# A minibinder against an alphaproteobacterial metallophosphoesterase

Let's begin with the starting design, a 74-residue minibinder that laid a sheet of strands against a metallophosphoesterase from Alphaproteobacteria, with acidic loops reaching out on either side.

Target sequence: MTFIAHLTDLHFGAEDPAVVSALSAELRAEPPDLVAVSGDLTMRARRREFRAARAFLDGLGAPVLAVPGNHDITPFALIERFLDPYARWRQEIAPETEPAWCNGHVAVIGLNTARRFGEHMDWSRGRVTSKRLGGLGARMEALPPELVRIVVAHHPLVPPEGGPRVTLAGGARRALAAMTRHRVRLVLAGHLHRGYARLASAAIDAPLIVQGATSTSVRLRGEPNAYNRIRIGPDGTPVLTVRVWDGQGWTTRARPGEEPVGSEDTLRARELGVPGA

Starting design: MEIIEFILEDDDDDDDDDNEKLKVKMRFFKLPDGKILVIMELRDKDGNKEKLVALLDEDGDIIYAKIFTEDPSN

The sheet's hydrophobic face covered the target's helical residues Leu78, Ile79, Phe82 and Leu83, and extended to the loop residues Phe117, Met121 and Trp123. Around this patch, the binder's aspartates paired with target arginines and a lysine.

Every structure and binding outcome here came from computation, and none was measured. Each variant was built on the best design so far and compared with it.

## The first strands and the loop around Met121

The first replacement was Ile4 to Leu, in the binder's first strand, where the isoleucine rested against the target's Met121. Predicted affinity was about the same. Leucine kept that contact, so the exact branching of the side chain seemed to matter little. Ile4 stayed.

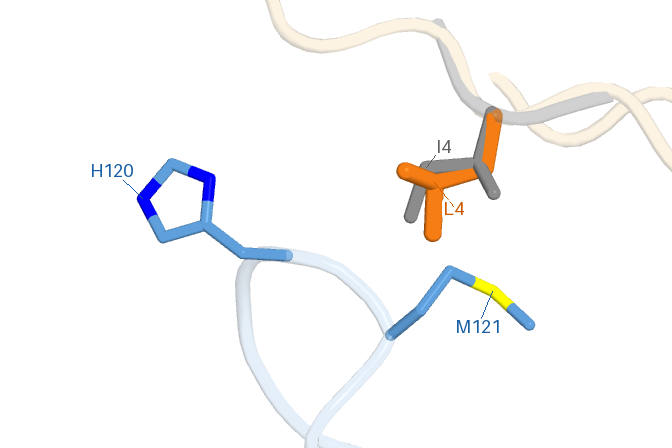
Ile4 to Leu near the target's His120 and Met121, with the old side chain gray, the new one orange and target residues blue. Each close-up shows one of several predicted models, with close polar atoms joined by dashes; only those that persist from model to model count as bonds in the text.

Further along that strand came Phe6 to Leu. The ring had touched both Leu78 and Met121 of the target. Computed binding went down, and Phe6 was kept. The variant could not be placed reliably on the target, but one plausible reading is that leucine was too small to span the two residues.

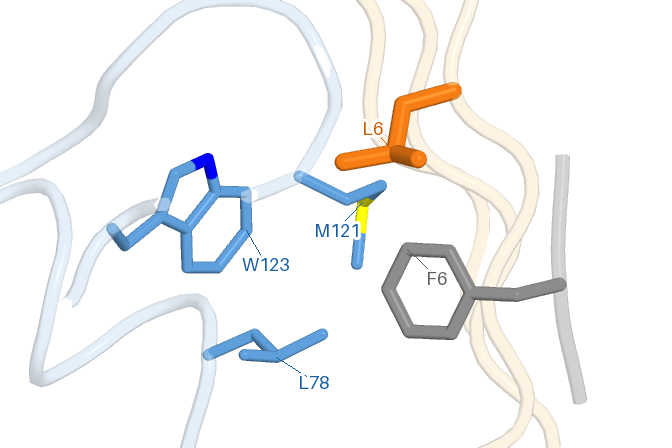
Phe6 to Leu, laid onto the earlier pose, with the target's Leu78, Met121 and Trp123.

Next was Glu2 to Lys, near the start of the strand. The glutamate hydrogen-bonded to the side chain and backbone of the target's His120, while sitting near the like charge of Glu119. Predicted affinity hardly moved. Lysine formed a salt bridge with Glu119 but gave up the His120 bonds, probably an even trade, and Glu2 remained.

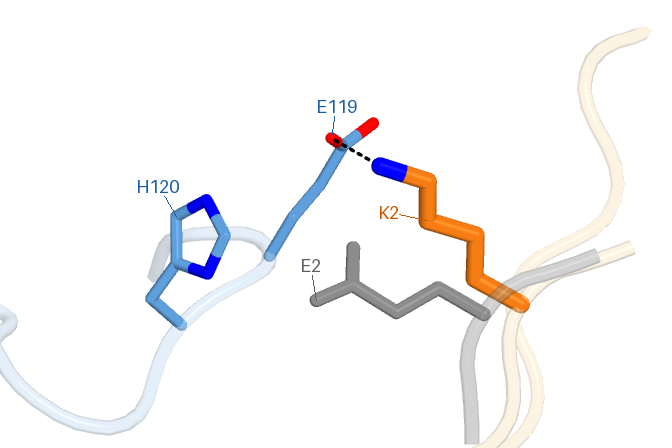
Glu2 to Lys beside the target's Glu119 and His120.

In the second strand, Met26 to Ile changed a residue lying against the target's Phe117 and Trp123. The replacement was computed to be neutral and was set aside. Isoleucine touched only Trp123, but the binder's Met40 now reached Phe117, which may have compensated.

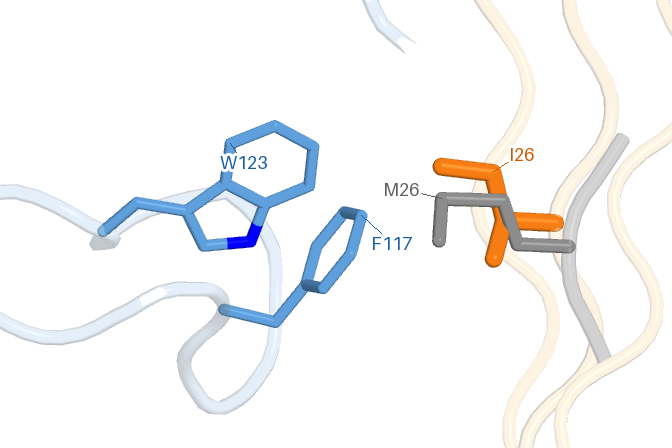
Met26 to Ile with the target's Phe117 and Trp123.

## The long acidic loop and the face of the sheet

Now let's turn to the binder's aspartate-rich loop and Asp13 to Tyr. The aspartate lay along the target's Arg47, making a salt bridge and a hydrogen bond to its backbone. Predicted affinity was lower, so Asp13 stayed. No dependable pose emerged, though a neutral ring would presumably be a poor substitute for a carboxylate in this arginine-rich region.

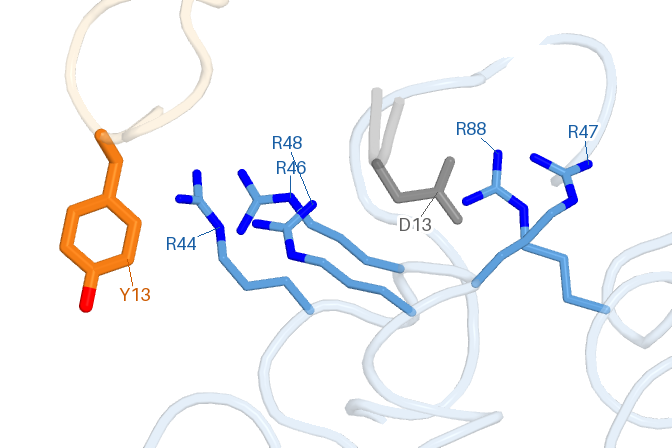
Asp13 to Tyr, laid onto the earlier pose, among the target's Arg44, Arg46, Arg47, Arg48 and Arg88.

On the fourth strand, Ala54 to Ile enlarged a residue that touched the target's Phe82. This was computed to be unfavorable, and the alanine was retained. The variant's position on the target was uncertain. I would infer that a branched side chain crowded the space that the Phe82 ring needed.

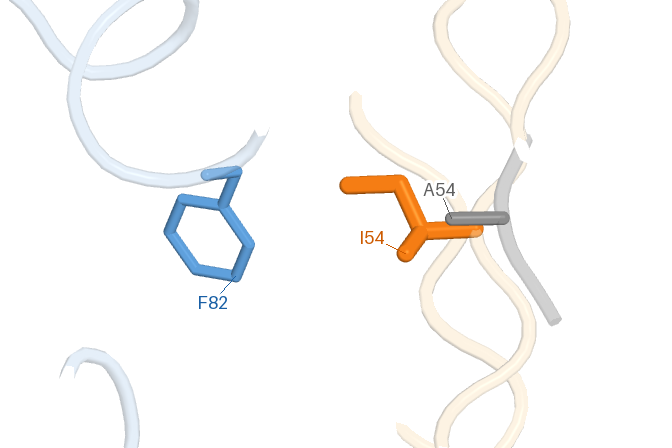
Ala54 to Ile next to the target's Phe82.

Back in the loop, Asp11 to Pro replaced a residue that formed a salt bridge with the target's Arg46. Computed binding went up, and this variant became the best design so far. Proline only grazed the target's Arg44, while elsewhere the binder's Lys30 gained a salt bridge with Glu119. Proline's own contact hardly explains the gain. Because its ring restricts the backbone, it may have steadied a flexible loop.

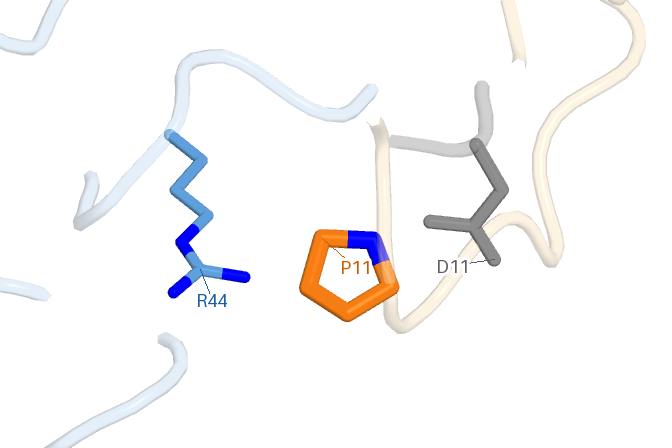
Asp11 to Pro near the target's Arg44, with the old binder laid onto the new pose.

With Pro11 in place, the same loop received Asp14 to Glu, at a position with no lasting target contact. Predicted affinity was essentially unchanged. The longer acid found no steady partner either, which probably explains the result, and it was not adopted.

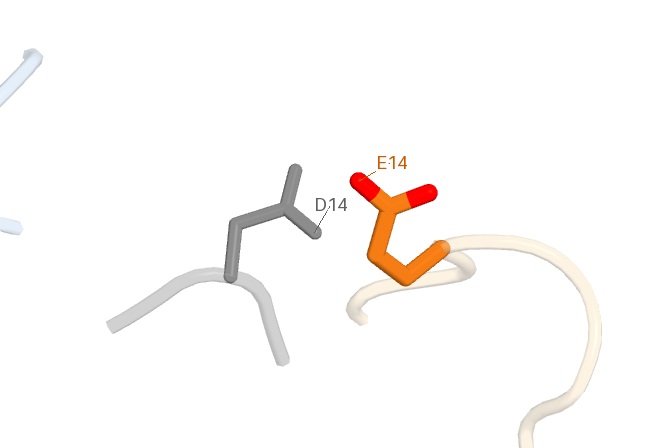
Asp14 to Glu, with the old binder laid onto the new pose and no target residue close enough to draw.

Then came Met40 to Lys, in the third strand. The methionine nestled against the target's Leu78, Ile79 and Phe82. Computed binding went down sharply, and Met40 was kept. There was no trustworthy pose to inspect, but the chemistry suggests a reason. Lysine is about as long as methionine, yet it ends in a charge that is costly to bury among hydrophobic side chains.

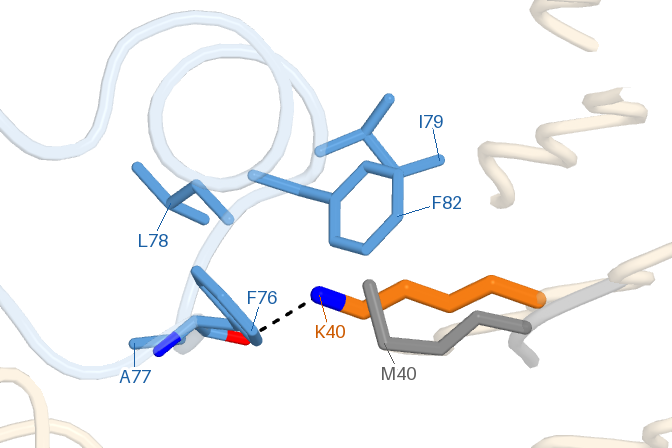
Met40 to Lys facing the target's Phe76, Ala77, Leu78, Ile79 and Phe82.

In the fourth strand, the next replacement was Leu56 to Tyr. This leucine had touched the target's Phe82 at the start, and in the Pro11 design it touched Phe117. Predicted affinity was much higher, so Tyr56 joined Pro11 in the best design so far.

The tyrosine contacted the target's Phe82, Arg116 and Phe117 together and hydrogen-bonded to the backbone of Phe82. The binder's Phe28 and Val38 also gained contact with Phe82, and Ile36 with Phe117. Meanwhile, its Lys30 and Asp61 lost salt bridges to Glu119 and Arg116, and its Ile67 left Ile79. A large ring with a polar tip likely suited this site because it could bridge the target's helix and loop while anchoring to the backbone.

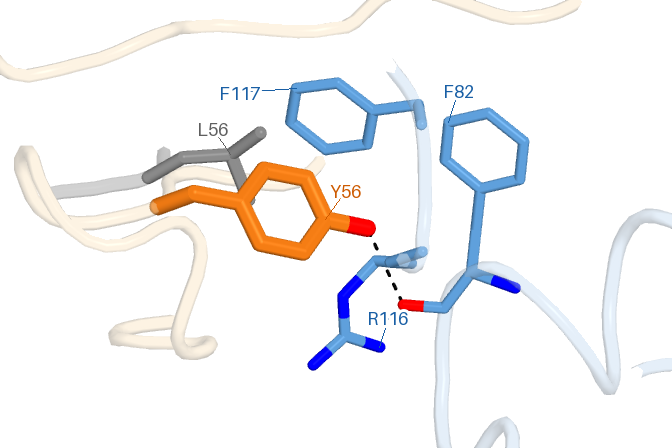
Leu56 to Tyr with the target's Phe82, Arg116 and Phe117.

## The rim of the interface

Asp14 to Glu was tried again on this new background, where the aspartate just brushed the target's Arg48. Computed binding stayed about level. Glutamate made no persistent contact, suggesting that the position was still peripheral, and Asp14 remained.

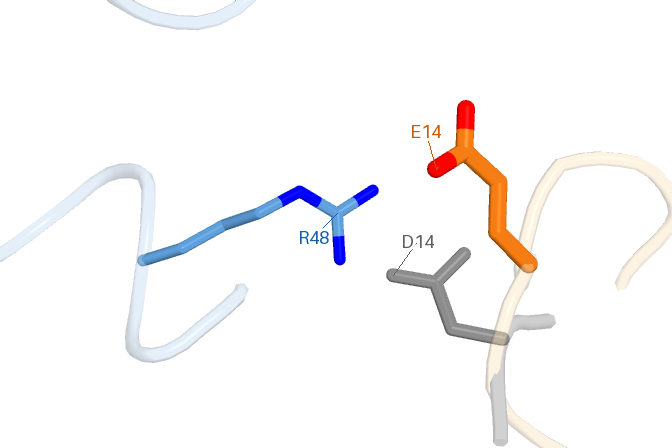
Asp14 to Glu near the target's Arg48.

Returning to the first strand, Ile4 to Tyr put a ring where isoleucine touched the target's Met121. There was no real change in predicted affinity, and Ile4 was retained. Tyrosine contacted both Met121 and His120 and hydrogen-bonded to the His120 backbone, but the binder's Glu2 lost its own bond to that backbone. One bond may simply have replaced another. Isoleucine, leucine and tyrosine all appeared to serve here.

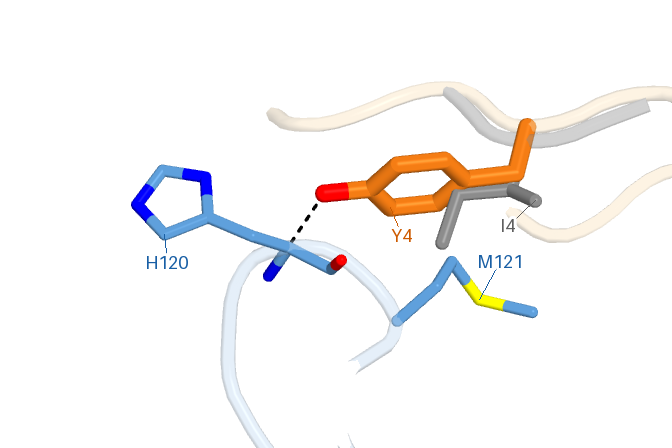
Ile4 to Tyr with the target's His120 and Met121.

In the binder's loop after the fourth strand came Gly60 to Glu. The glycine's backbone hydrogen-bonded to the target's Arg116. The replacement was computed to be unfavorable, so Gly60 stayed. Glutamate kept that bond and added one to the Arg116 backbone. However, the binder's Phe28 and Ile36 lost touch with Phe117, and Asp59 lost its salt bridge to Arg127. Adding a side chain may have shifted the loop and its neighbors, at a cost that new contacts elsewhere did not repay.

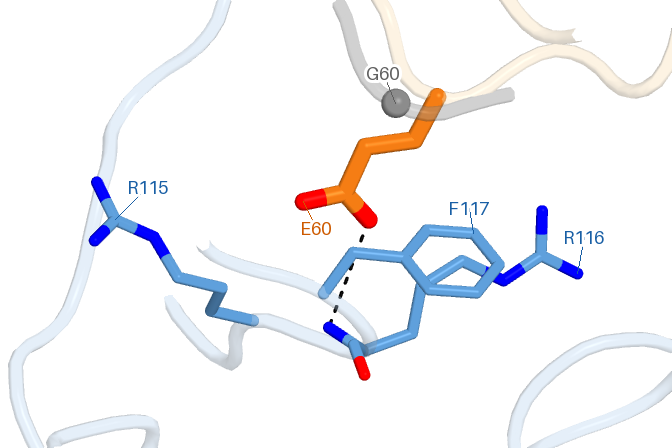
Gly60 to Glu beside the target's Arg115, Arg116 and Phe117.

Ile36 to Thr, in the third strand, changed a residue resting on the target's Phe117. Predicted affinity was much as before, and the isoleucine was kept. Threonine, smaller but similarly branched, still reached Phe117, which may have been enough. The binder's Lys30 regained its salt bridge to Glu119, while Asp59 lost its links to Arg127 and Lys131.

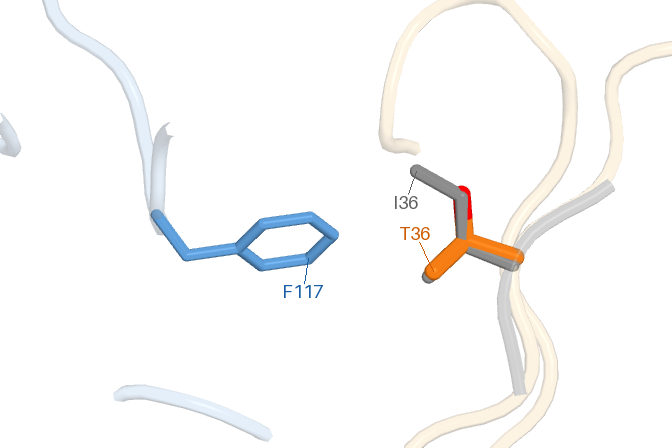
Ile36 to Thr against the target's Phe117.

The long acidic loop was revisited with Pro11 to Leu. By now, the proline lay against the target's Phe76. Computed binding went down, and Pro11 stayed. Leucine touched the target's Leu78 instead. Although new salt bridges appeared elsewhere, the binder's first strand lost contacts with Phe76, His120 and Met121. Since proline was predicted to do better than both aspartate and leucine, its backbone constraint seems a likelier explanation than hydrophobicity alone.

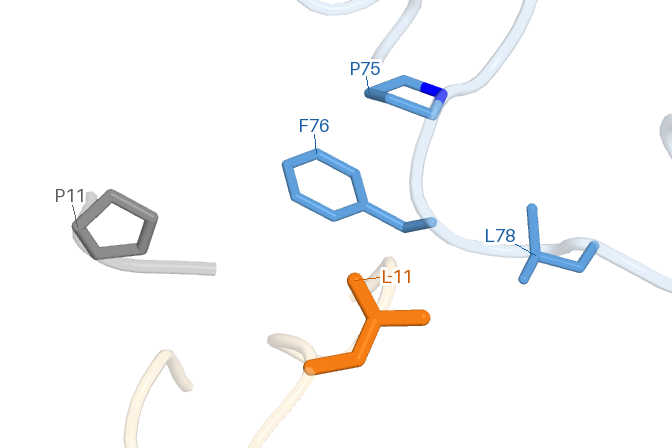
Pro11 to Leu with the target's Pro75, Phe76 and Leu78, the old binder laid onto the new pose.

Across the interface, Asp59 to Thr altered a loop residue that formed a salt bridge with the target's Arg127, touched Thr129 and hydrogen-bonded to the Lys131 backbone. Predicted affinity was lower, and Asp59 was kept. Threonine merely leaned on Lys131, and the binder's neighboring Gly60 lost its backbone bond to Arg116. The carboxylate had probably helped hold this loop against a basic edge of the target.

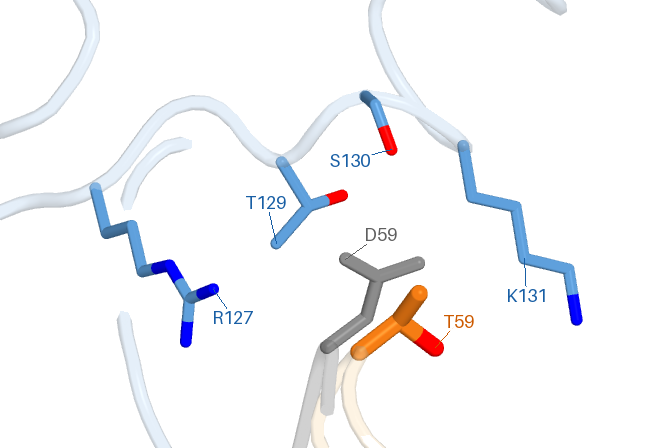
Asp59 to Thr with the target's Arg127, Thr129, Ser130 and Lys131.

## The whole interface

The best design overall carried two replacements, Asp11 to Pro and Leu56 to Tyr. Its predicted affinity was much higher than that of the starting design, and its interface was modelled with confidence.

Final design: MEIIEFILEDPDDDDDDDNEKLKVKMRFFKLPDGKILVIMELRDKDGNKEKLVALYDEDGDIIYAKIFTEDPSN

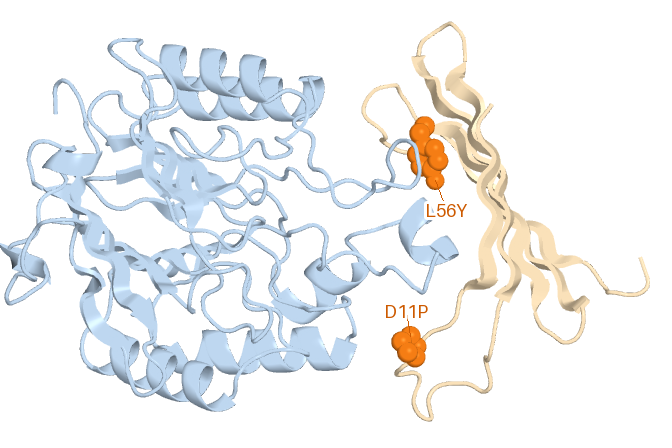
The final complex, with the target pale blue, the binder pale orange and the side chains that differ from the start as orange spheres.

So what does this target want? The predictions favored a hydrophobic sheet covering its Leu78, Ile79 and Phe82. On the binder, that meant an aromatic ring at position 6, an uncharged methionine at 40 and a small residue at 54. The largest computed gain came from tyrosine at 56, which joined the target's Phe82 to its Arg116 and Phe117 and supplied a hydrogen bond to the backbone.

In the binder's loops, the predictions favored proline at 11, glycine at 60, and aspartates at 13 and 59 toward the target's basic flanks. Positions 2, 4, 14, 26 and 36 tolerated the replacements tried, and extra contacts there brought no clear predicted gain.

The predictions argued against shrinking the ring at 6, adding bulk at 54 or 60, giving up the proline at 11, or neutralizing the acids at 13 and 59. Above all, they argued against putting a charge at 40, in the middle of the hydrophobic patch.